# A minibinder interface with Cmr5

The target was the CRISPR type III-B/RAMP module-associated protein Cmr5 from Bacillota.

Target sequence: MKTTRVGIENGRATFAFEAVKKAKEGGVKDFKAYRSYVKKMPSLIQVNGFGQALAFCFQKGKEYDAIYSTLRDWLKEKYKDKFKDKEFVEVVISLSSAEYRAWTMEALALLNWMRKFADGMAKQGE

Starting minibinder: SDEDKEIVLKLMVELSERNEAYFDLAMKFLNAESDEELQLDIIEEFLDQLKFDYENMPEEEKDEMEEVIEEVEEIIAENQ

Structure prediction before any mutation:
């Protein structure tokens, strides 16, 4: 990489951009559905809880699977030791209350960027 | 070139966390797709924003921003 990062604290926007770009470029079958689901995820998390929202994604598969995997990979990058050989949803339900809140807040922050980029990429010009 | 376009877009995205103006520029750039004249106009707008932020940022951050500015200036020069 030729350039130095400027003003980036956690790389959250970059990670979200790359995930949404991958989805748009064929990483999911139906990008319109993916975009709709990304927009729905914060409400699912806030109403049902992070663990329940993840379990829903895991069961539904398809475009939800891309969202599940993106959240997993982001949190795994930050908290590698917590995953060991467990499934992502199993890790989340085993967290302490403080950890659960922190991971929920981080997931919501990433989803906010994912929503912004998904909206931006849905316009003509792709 | 396509490599230059990818570099500029990546910089705009990285800077989006700092200032929403860069997010707006990144989206404009994506939506310009194959319109190279518009793309160059957007890159020039990006440079203007970089220079404005440079003048208003802490001294400790200026070296990195100056490197970004120089890289964008080189890209503009190479694509005229």

All structures and effects described here were computed, and none was measured by experiment.

## The contact face of helices 1 and 2

With p.Glu17Tyr and p.Leu30Ser in place, the binder was predicted to fall far short of the starting design, which remained the template, the best design so far and the basis for the next step. Binder Glu17, on helix 1, had hydrogen-bonded to the backbone of target Arg12 and Ala13 and rested against Trp113, while binder Leu30, on helix 2, had only grazed target Phe17 and Met121. The variant could not be placed reliably. A tyrosine ring may have been too bulky so near the target backbone, although serine could also have weakened helix 2.

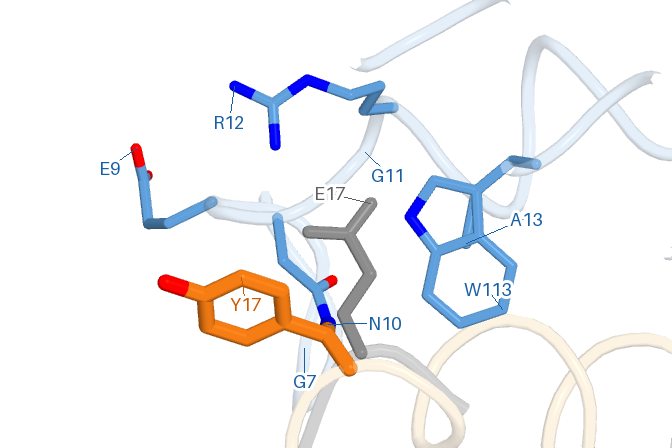
The p.Glu17Tyr site, with the old side chain in gray, the new one in orange and target residues, including Arg12, Ala13 and Trp113, in blue. Only one of the repeated predictions is pictured each time, with dashes for its possible hydrogen bonds; only those that persist from model to model count as bonds in the text.

After p.Met27Tyr and p.Glu64Trp, predicted affinity was diminished relative to the template. Binder Met27 had lain against target Phe117 and Gly120, and binder Glu64, on helix 4, had brushed target Arg5 and Val6. No dependable binding geometry emerged. Because glycine lets a partner come close to the backbone, flexible methionine plausibly fitted there better than a rigid ring, but the tryptophan may have shared the blame.

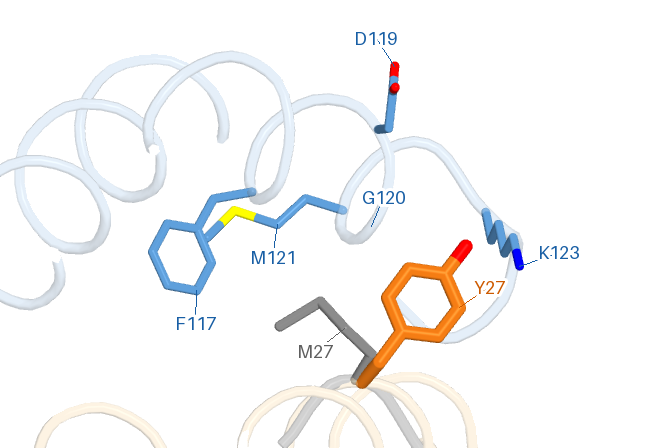
The p.Met27Tyr variant laid onto the earlier pose, near target Phe117, Gly120 and Met121.

The variant carrying p.Phe23Ile, p.Leu30Asp and p.Glu33Arg showed greatly reduced binding in the prediction. Binder Phe23 had nestled against target Lys116 and Phe117, whereas binder Leu30 and the loop residue Glu33 were peripheral. With the new complex unresolved, likely causes included the loss of a broad aromatic surface and the arrival of a charge beside nonpolar target residues.

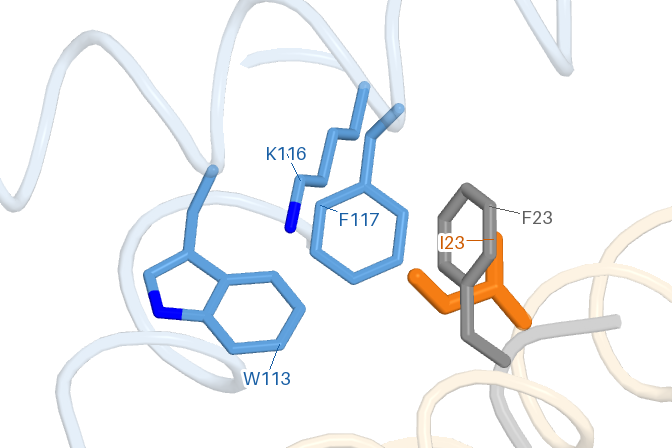
The p.Phe23Ile site with target Trp113, Lys116 and Phe117.

For p.Glu33Thr with p.Met65Phe, modelled binding held about steady, and the template was kept. Binder residue 33 exchanged a faint contact with target Gly125 for one with Gln124, and binder residue 65 made no consistent contact in either form. Neither position seemed to contribute much to recognition.

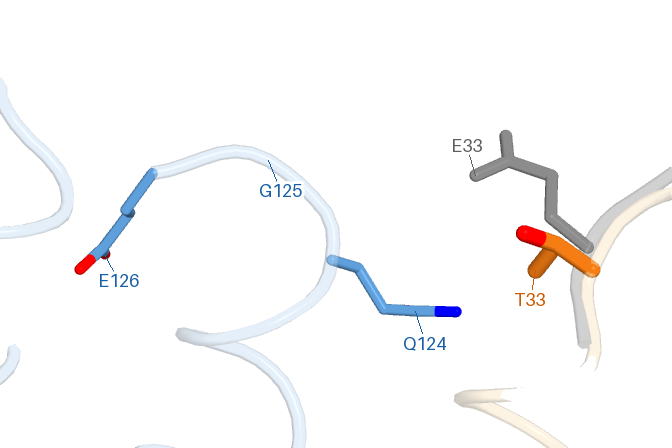
The p.Glu33Thr site with target Gln124, Gly125 and Glu126.

With p.Leu11Phe and p.Glu17Asp in place, the binder was expected to roughly match the template, and neither mutation was adopted. Binder Phe11 reached target Arg5. The shorter binder Asp17 kept the hydrogen bonds to the backbone of target Arg12 and Ala13 and added one to Trp113, but sat near the like charge of target Glu9. Elsewhere, binder Phe23 met target Trp113 and binder Val68 met target Val6. Repulsion between the acids may have offset these gains.

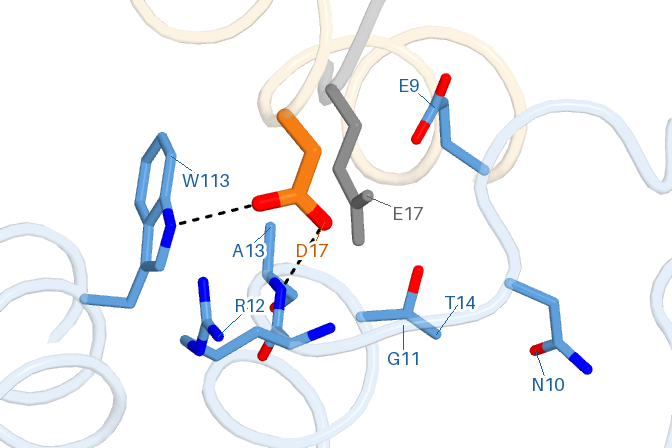
The p.Glu17Asp site with target Glu9, Arg12, Ala13 and Trp113.

Following p.Glu14Tyr, p.Phe23Trp and p.Glu33Pro, computed affinity dropped far below that of the template. Binder Glu14 had leaned on target Ile8, and binder Phe23 on target Lys116 and Phe117, but the variant had no trustworthy placement. Either enlarged side chain could have crowded the interface, and proline could have constrained the loop. Keeping position 23 aromatic was not enough in this combination.

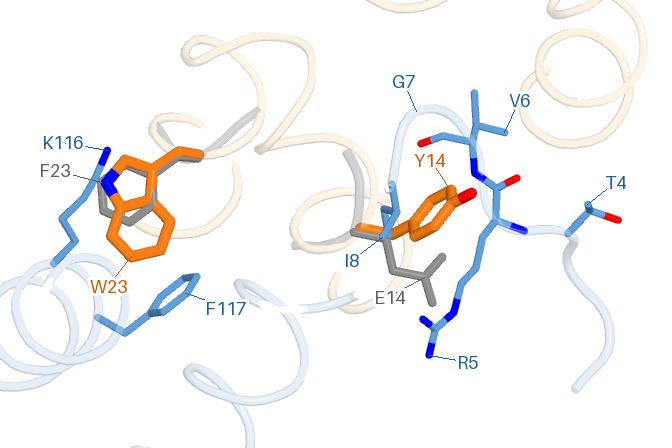
The p.Glu14Tyr and p.Phe23Trp sites, with the variant laid onto the earlier pose, near target Ile8, Lys116 and Phe117.

The p.Leu15Tyr and p.Glu33Asp variant showed essentially unchanged predicted binding and was set aside. Binder residue 15 moved its contact from target Val6 to Ile8, binder Asp33 lost touch with the target, and binder Leu30 settled against target Met121. Trading one nonpolar neighbor for another apparently made little difference.

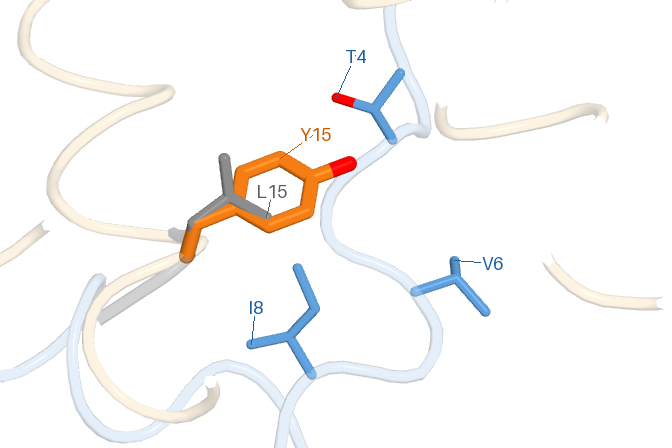
The p.Leu15Tyr site with target Thr4, Val6 and Ile8.

For p.Lys10Phe with p.Met27Ile, computed binding was much lower. Binder Lys10 had only skimmed target Thr14, while binder Met27 had covered target Phe117 and Gly120. The variant's position was too uncertain to reveal new contacts. Isoleucine branches close to the backbone and may have lacked the reach of methionine, although an effect of the new phenylalanine could not be excluded.

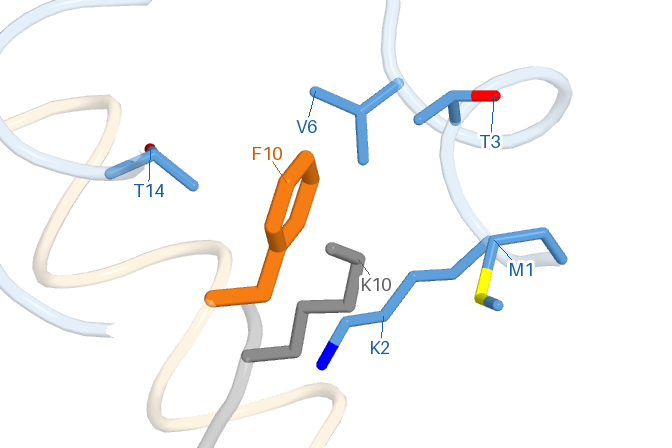
The p.Lys10Phe site with target Met1, Lys2, Thr3, Val6 and Thr14.

With p.Ser16Val and p.Glu17Val in place, the binder was predicted to perform about as well as the template, which stayed unchanged. Both valines lay against target Trp113, and the hydrogen bonds of binder Glu17 disappeared. Binder Met27 and Leu30 gained contacts with target Phe17 and Met121, respectively, while binder Val13 parted from target Phe117. Nonpolar contact seemed able to stand in for those hydrogen bonds.

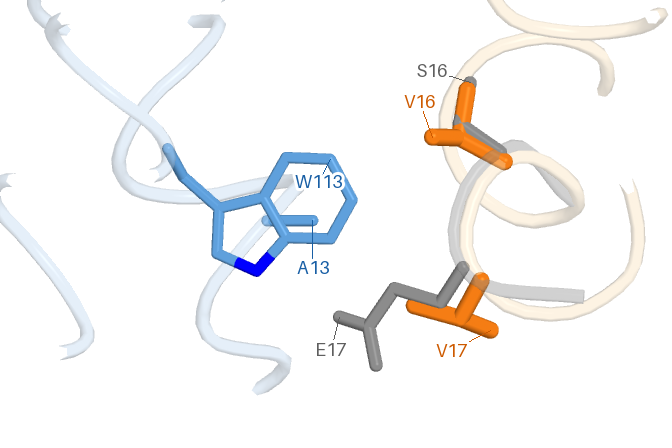
The p.Ser16Val and p.Glu17Val sites, with the old binder laid onto the new pose, near target Ala13 and Trp113.

After p.Ser16Ala, p.Asn31His and p.Glu64Ala, predicted affinity improved, and this variant became the template. Binder Ala16 stayed against target Trp113, offering the ring a methyl group in place of a polar side chain. Binder His31 hydrogen-bonded to the backbone of target Gly120, which asparagine had scarcely reached, and binder Ala64 had no lasting target contact. Binder Glu17 traded its hydrogen bonds to the target backbone for a salt bridge with target Arg12, and binder Arg18 paired with target Glu9. Any of the three mutations could have contributed.

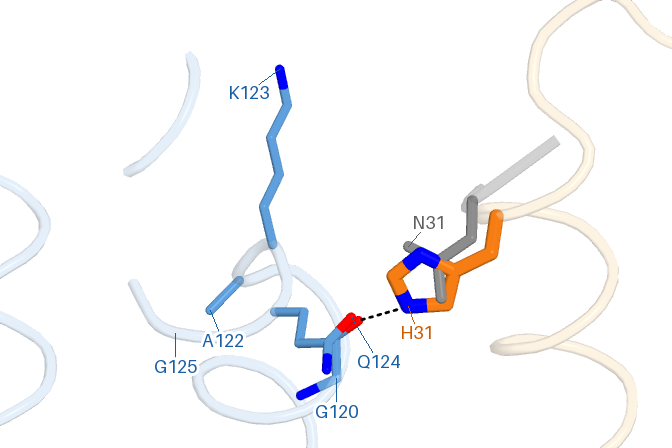
The p.Asn31His site with target Gly120, Lys123 and Gln124.

## Helices 1 and 4 beside the target's amino terminus

The p.Glu14Ala and p.Glu61Asp variant showed improved modelled binding and was carried forward as the template. The binder shifted on the target. Its Glu14, which by then had rested on target Thr4 and Arg5, gave way to an alanine against target Glu9. Binder Asp61 hydrogen-bonded to target Thr3 and touched Ile8, whereas glutamate had made no regular contact. Binder Val68 also met target Arg5, although binder Arg18 lost its salt bridge. A small, neutral residue 14 may have let the target's amino-terminal segment settle along helix 4.

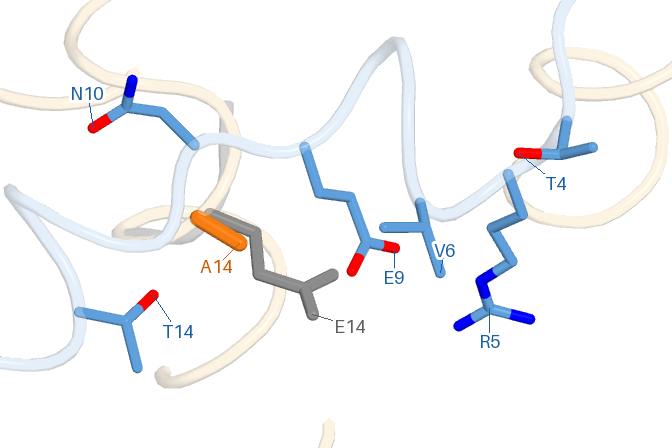
The p.Glu14Ala site with target Thr4, Arg5 and Glu9.

For p.Ile7Thr with p.Val68Ile, predicted binding was higher, and both mutations entered the template. Binder residue 7 had no persistent target contact before or after, and binder residue 68 remained against target Arg5. The extra carbon of isoleucine may have covered the arginine's aliphatic stem more fully, but the unchanged contacts did not themselves explain the gain.

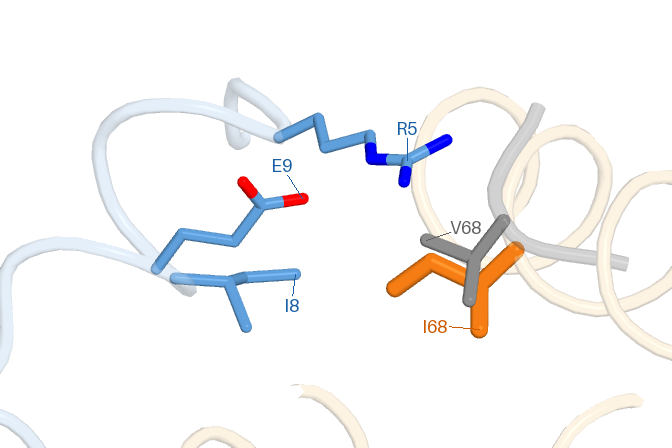
The p.Val68Ile site with target Arg5, Ile8 and Glu9.

With p.Ala14Glu and p.Ala64Glu in place, the binder was expected to underperform the template by a wide margin. Binder Ala14 had fitted against target Ile8 and Glu9, and binder Ala64 against target Thr4 and Arg5. The restored Glu14 formed a salt bridge with target Arg5, but Glu64 made only glancing contact with target Lys2 and Arg5. Binder Glu60 lost its backbone-to-backbone hydrogen bond with target Thr3, and binder Asp61 lost its bond to the same residue. The longer side chains probably disturbed a close fit that the new ion pair could not replace.

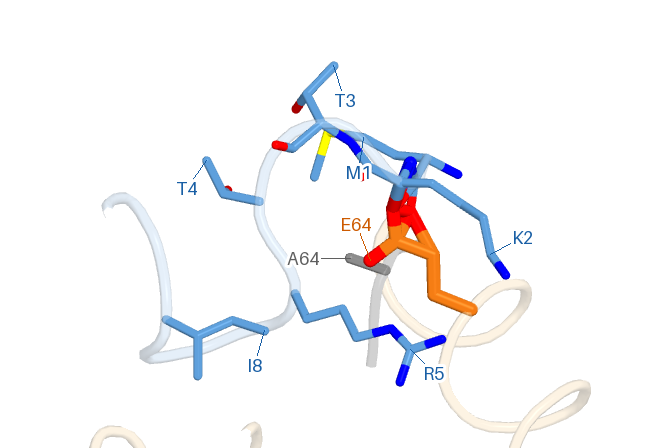
The p.Ala64Glu site with target Lys2, Thr3, Thr4 and Arg5.

Following p.Ala14Arg and p.Glu60Asn, computed affinity was sharply diminished. Binder Arg14 formed a salt bridge with target Glu9. Binder residue 60, previously against target Met1 and bonded to Thr3, now made a backbone hydrogen bond with target Arg5. Binder Asp61 touched target Ile8 but lost its bond to Thr3, and the salt bridges from binder Lys10 to target Glu18 and from binder Asp63 to target Lys2 vanished. A local charge match again seemed to be outweighed by losses around it.

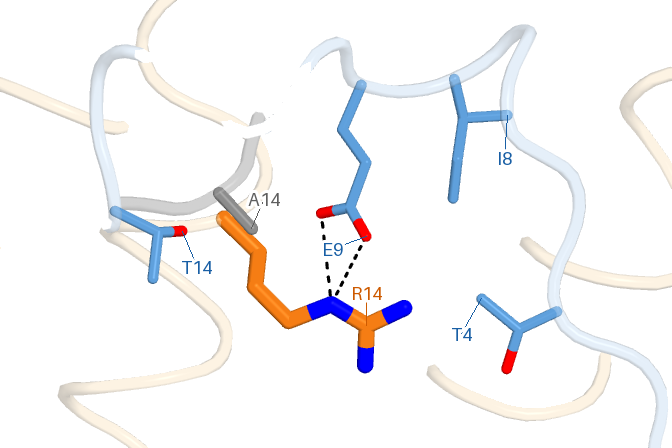
The p.Ala14Arg site with target Thr4, Ile8, Glu9 and Thr14.

The p.Lys28Ser and p.Ala64Glu variant showed greatly reduced predicted binding. Binder residue 28 had no regular partner on the target in either form, which pointed toward position 64. Binder Glu64 touched target Thr4 and Arg5, as alanine had, and also Ile8, yet the hydrogen bonds to target Thr3 and the salt bridge to target Glu18 were lost. Glutamate plausibly took up room that the target's amino terminus needed.

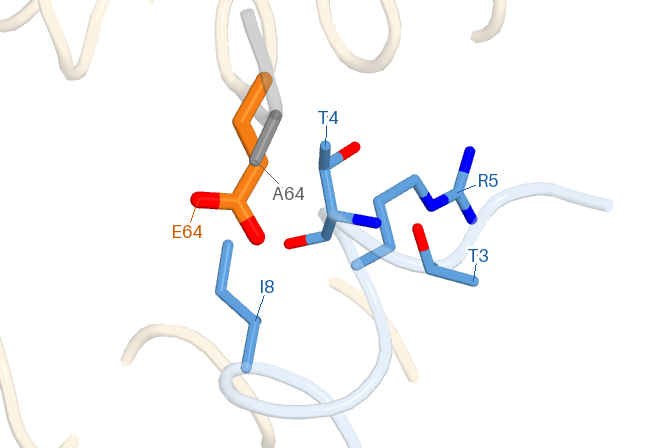
The p.Ala64Glu site with target Thr3, Thr4, Arg5 and Ile8.

## The flanks at target Met121, Phe17 and Arg5

For p.Leu30Val with p.Ser34Gly, modelled binding was lower. Valine gave up the light touch of binder Leu30 on target Met121, and binder loop residue 34 stayed out of the interface. Farther away, binder Lys10 lost its salt bridge, Glu17 its close fit on target Arg12, and Glu60 its bond to target Thr3. The small local change hardly explained this, though valine's weaker helix preference or glycine's flexibility might have loosened the binder.

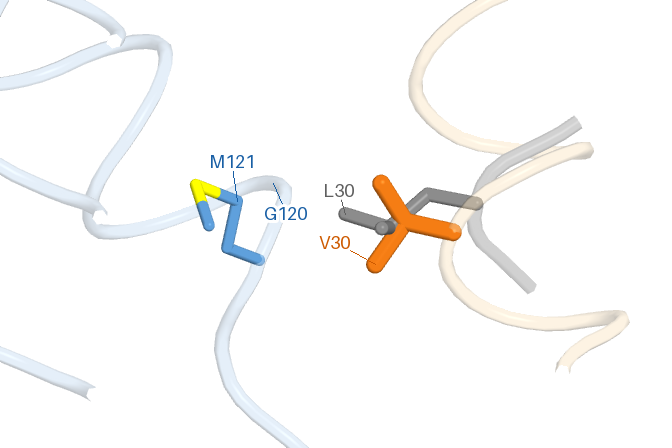
The p.Leu30Val site with target Gly120 and Met121.

With p.Leu9Trp and p.Glu71Gln in place, the binder was predicted to trail far behind the template. Binder Leu9 had rested on target Phe17, and binder Glu71 had formed a salt bridge with target Arg5. No convincing complex was obtained. The large indole may have crowded the target's ring, and neutral glutamine could not sustain an ion pair, so either change could have been costly.

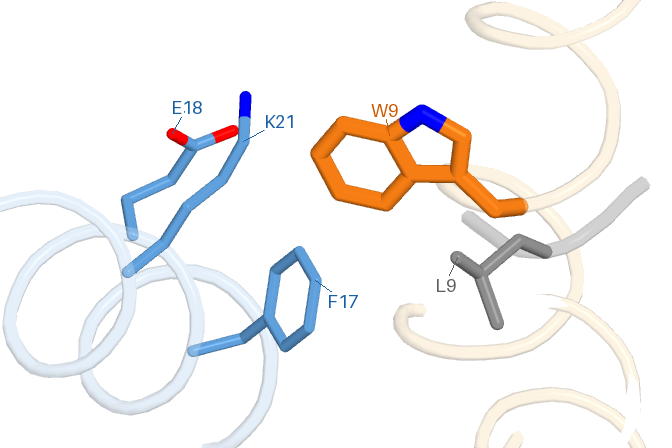
The p.Leu9Trp site with target Phe17, Glu18 and Lys21.

After p.Glu36Asp and p.Ile68Val, expected affinity was diminished. Binder residue 36, on helix 3, had no stable target contact with either side chain. Binder Val68 failed to hold isoleucine's contact with target Arg5, binder Ala64 also parted from that arginine, and binder Lys10 lost its salt bridge. Together with the earlier step in the opposite direction, this suggested that isoleucine was useful here, although it was never tested alone.

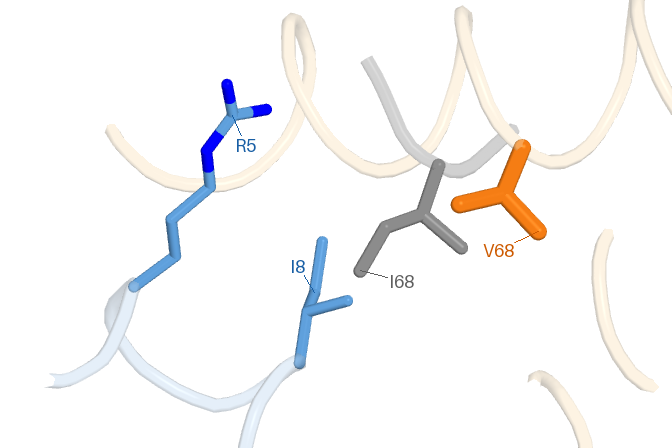
The p.Ile68Val site with target Arg5 and Ile8.

The p.Leu30Pro and p.Ala64Arg variant showed far weaker computed binding. Binder Leu30 had bordered target Met121 and binder Ala64 had sat against target Thr4 and Arg5, but the variant's orientation could not be established. Proline probably distorted helix 2, and arginine may have brought both bulk and a like charge up against target Arg5.

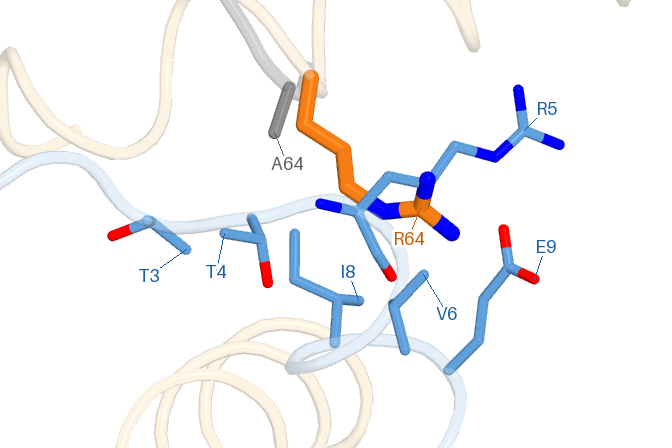
The p.Ala64Arg variant laid onto the earlier pose, near target Thr4, Arg5 and Ile8.

## The whole interface

The best design was the template reached with p.Ile7Thr and p.Val68Ile, which also carried p.Glu14Ala, p.Ser16Ala, p.Asn31His, p.Glu61Asp and p.Glu64Ala. It was predicted to bind far better than the starting design, and its interface was modelled with confidence.

Final sequence: SDEDKETVLKLMVALAERNEAYFDLAMKFLHAESDEELQLDIIEEFLDQLKFDYENMPEEDKDAMEEIIEEVEEIIAENQ

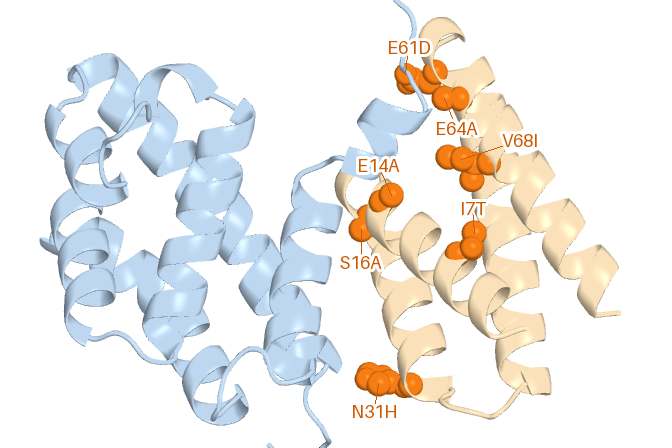
The whole final complex, with the target in pale blue, the binder in pale orange and side chains that differ from the start as orange spheres.

The predictions favored a nonpolar binder face over target Phe17, Trp113, Phe117 and Gly120, supplied by Leu9, Val13, Ala16, the aromatic Phe23 and the flexible Met27. Around it, binder Lys10, Glu17 and Glu20 paired with target Glu18, Arg12 and Lys116, respectively, and binder His31 bonded to the backbone of target Gly120. In the starting background, binder position 17 also tolerated aspartate or valine, each alongside another mutation.

Near the target's amino terminus, the predictions favored alanine at binder positions 14 and 64 and isoleucine at 68. These accompanied hydrogen bonds from binder Glu60 and Asp61 to target Thr3, and salt bridges from binder Asp63 and Glu71 to target Lys2 and Arg5, respectively.

The predictions disfavored long or charged side chains at binder positions 14 and 64, even where they made a new salt bridge or contact. They also argued against large rings at positions 9 and 17 and against the replacements tried for Phe23, Met27 and Leu30, more tentatively because those mutations always came with others and seldom gave an interpretable complex.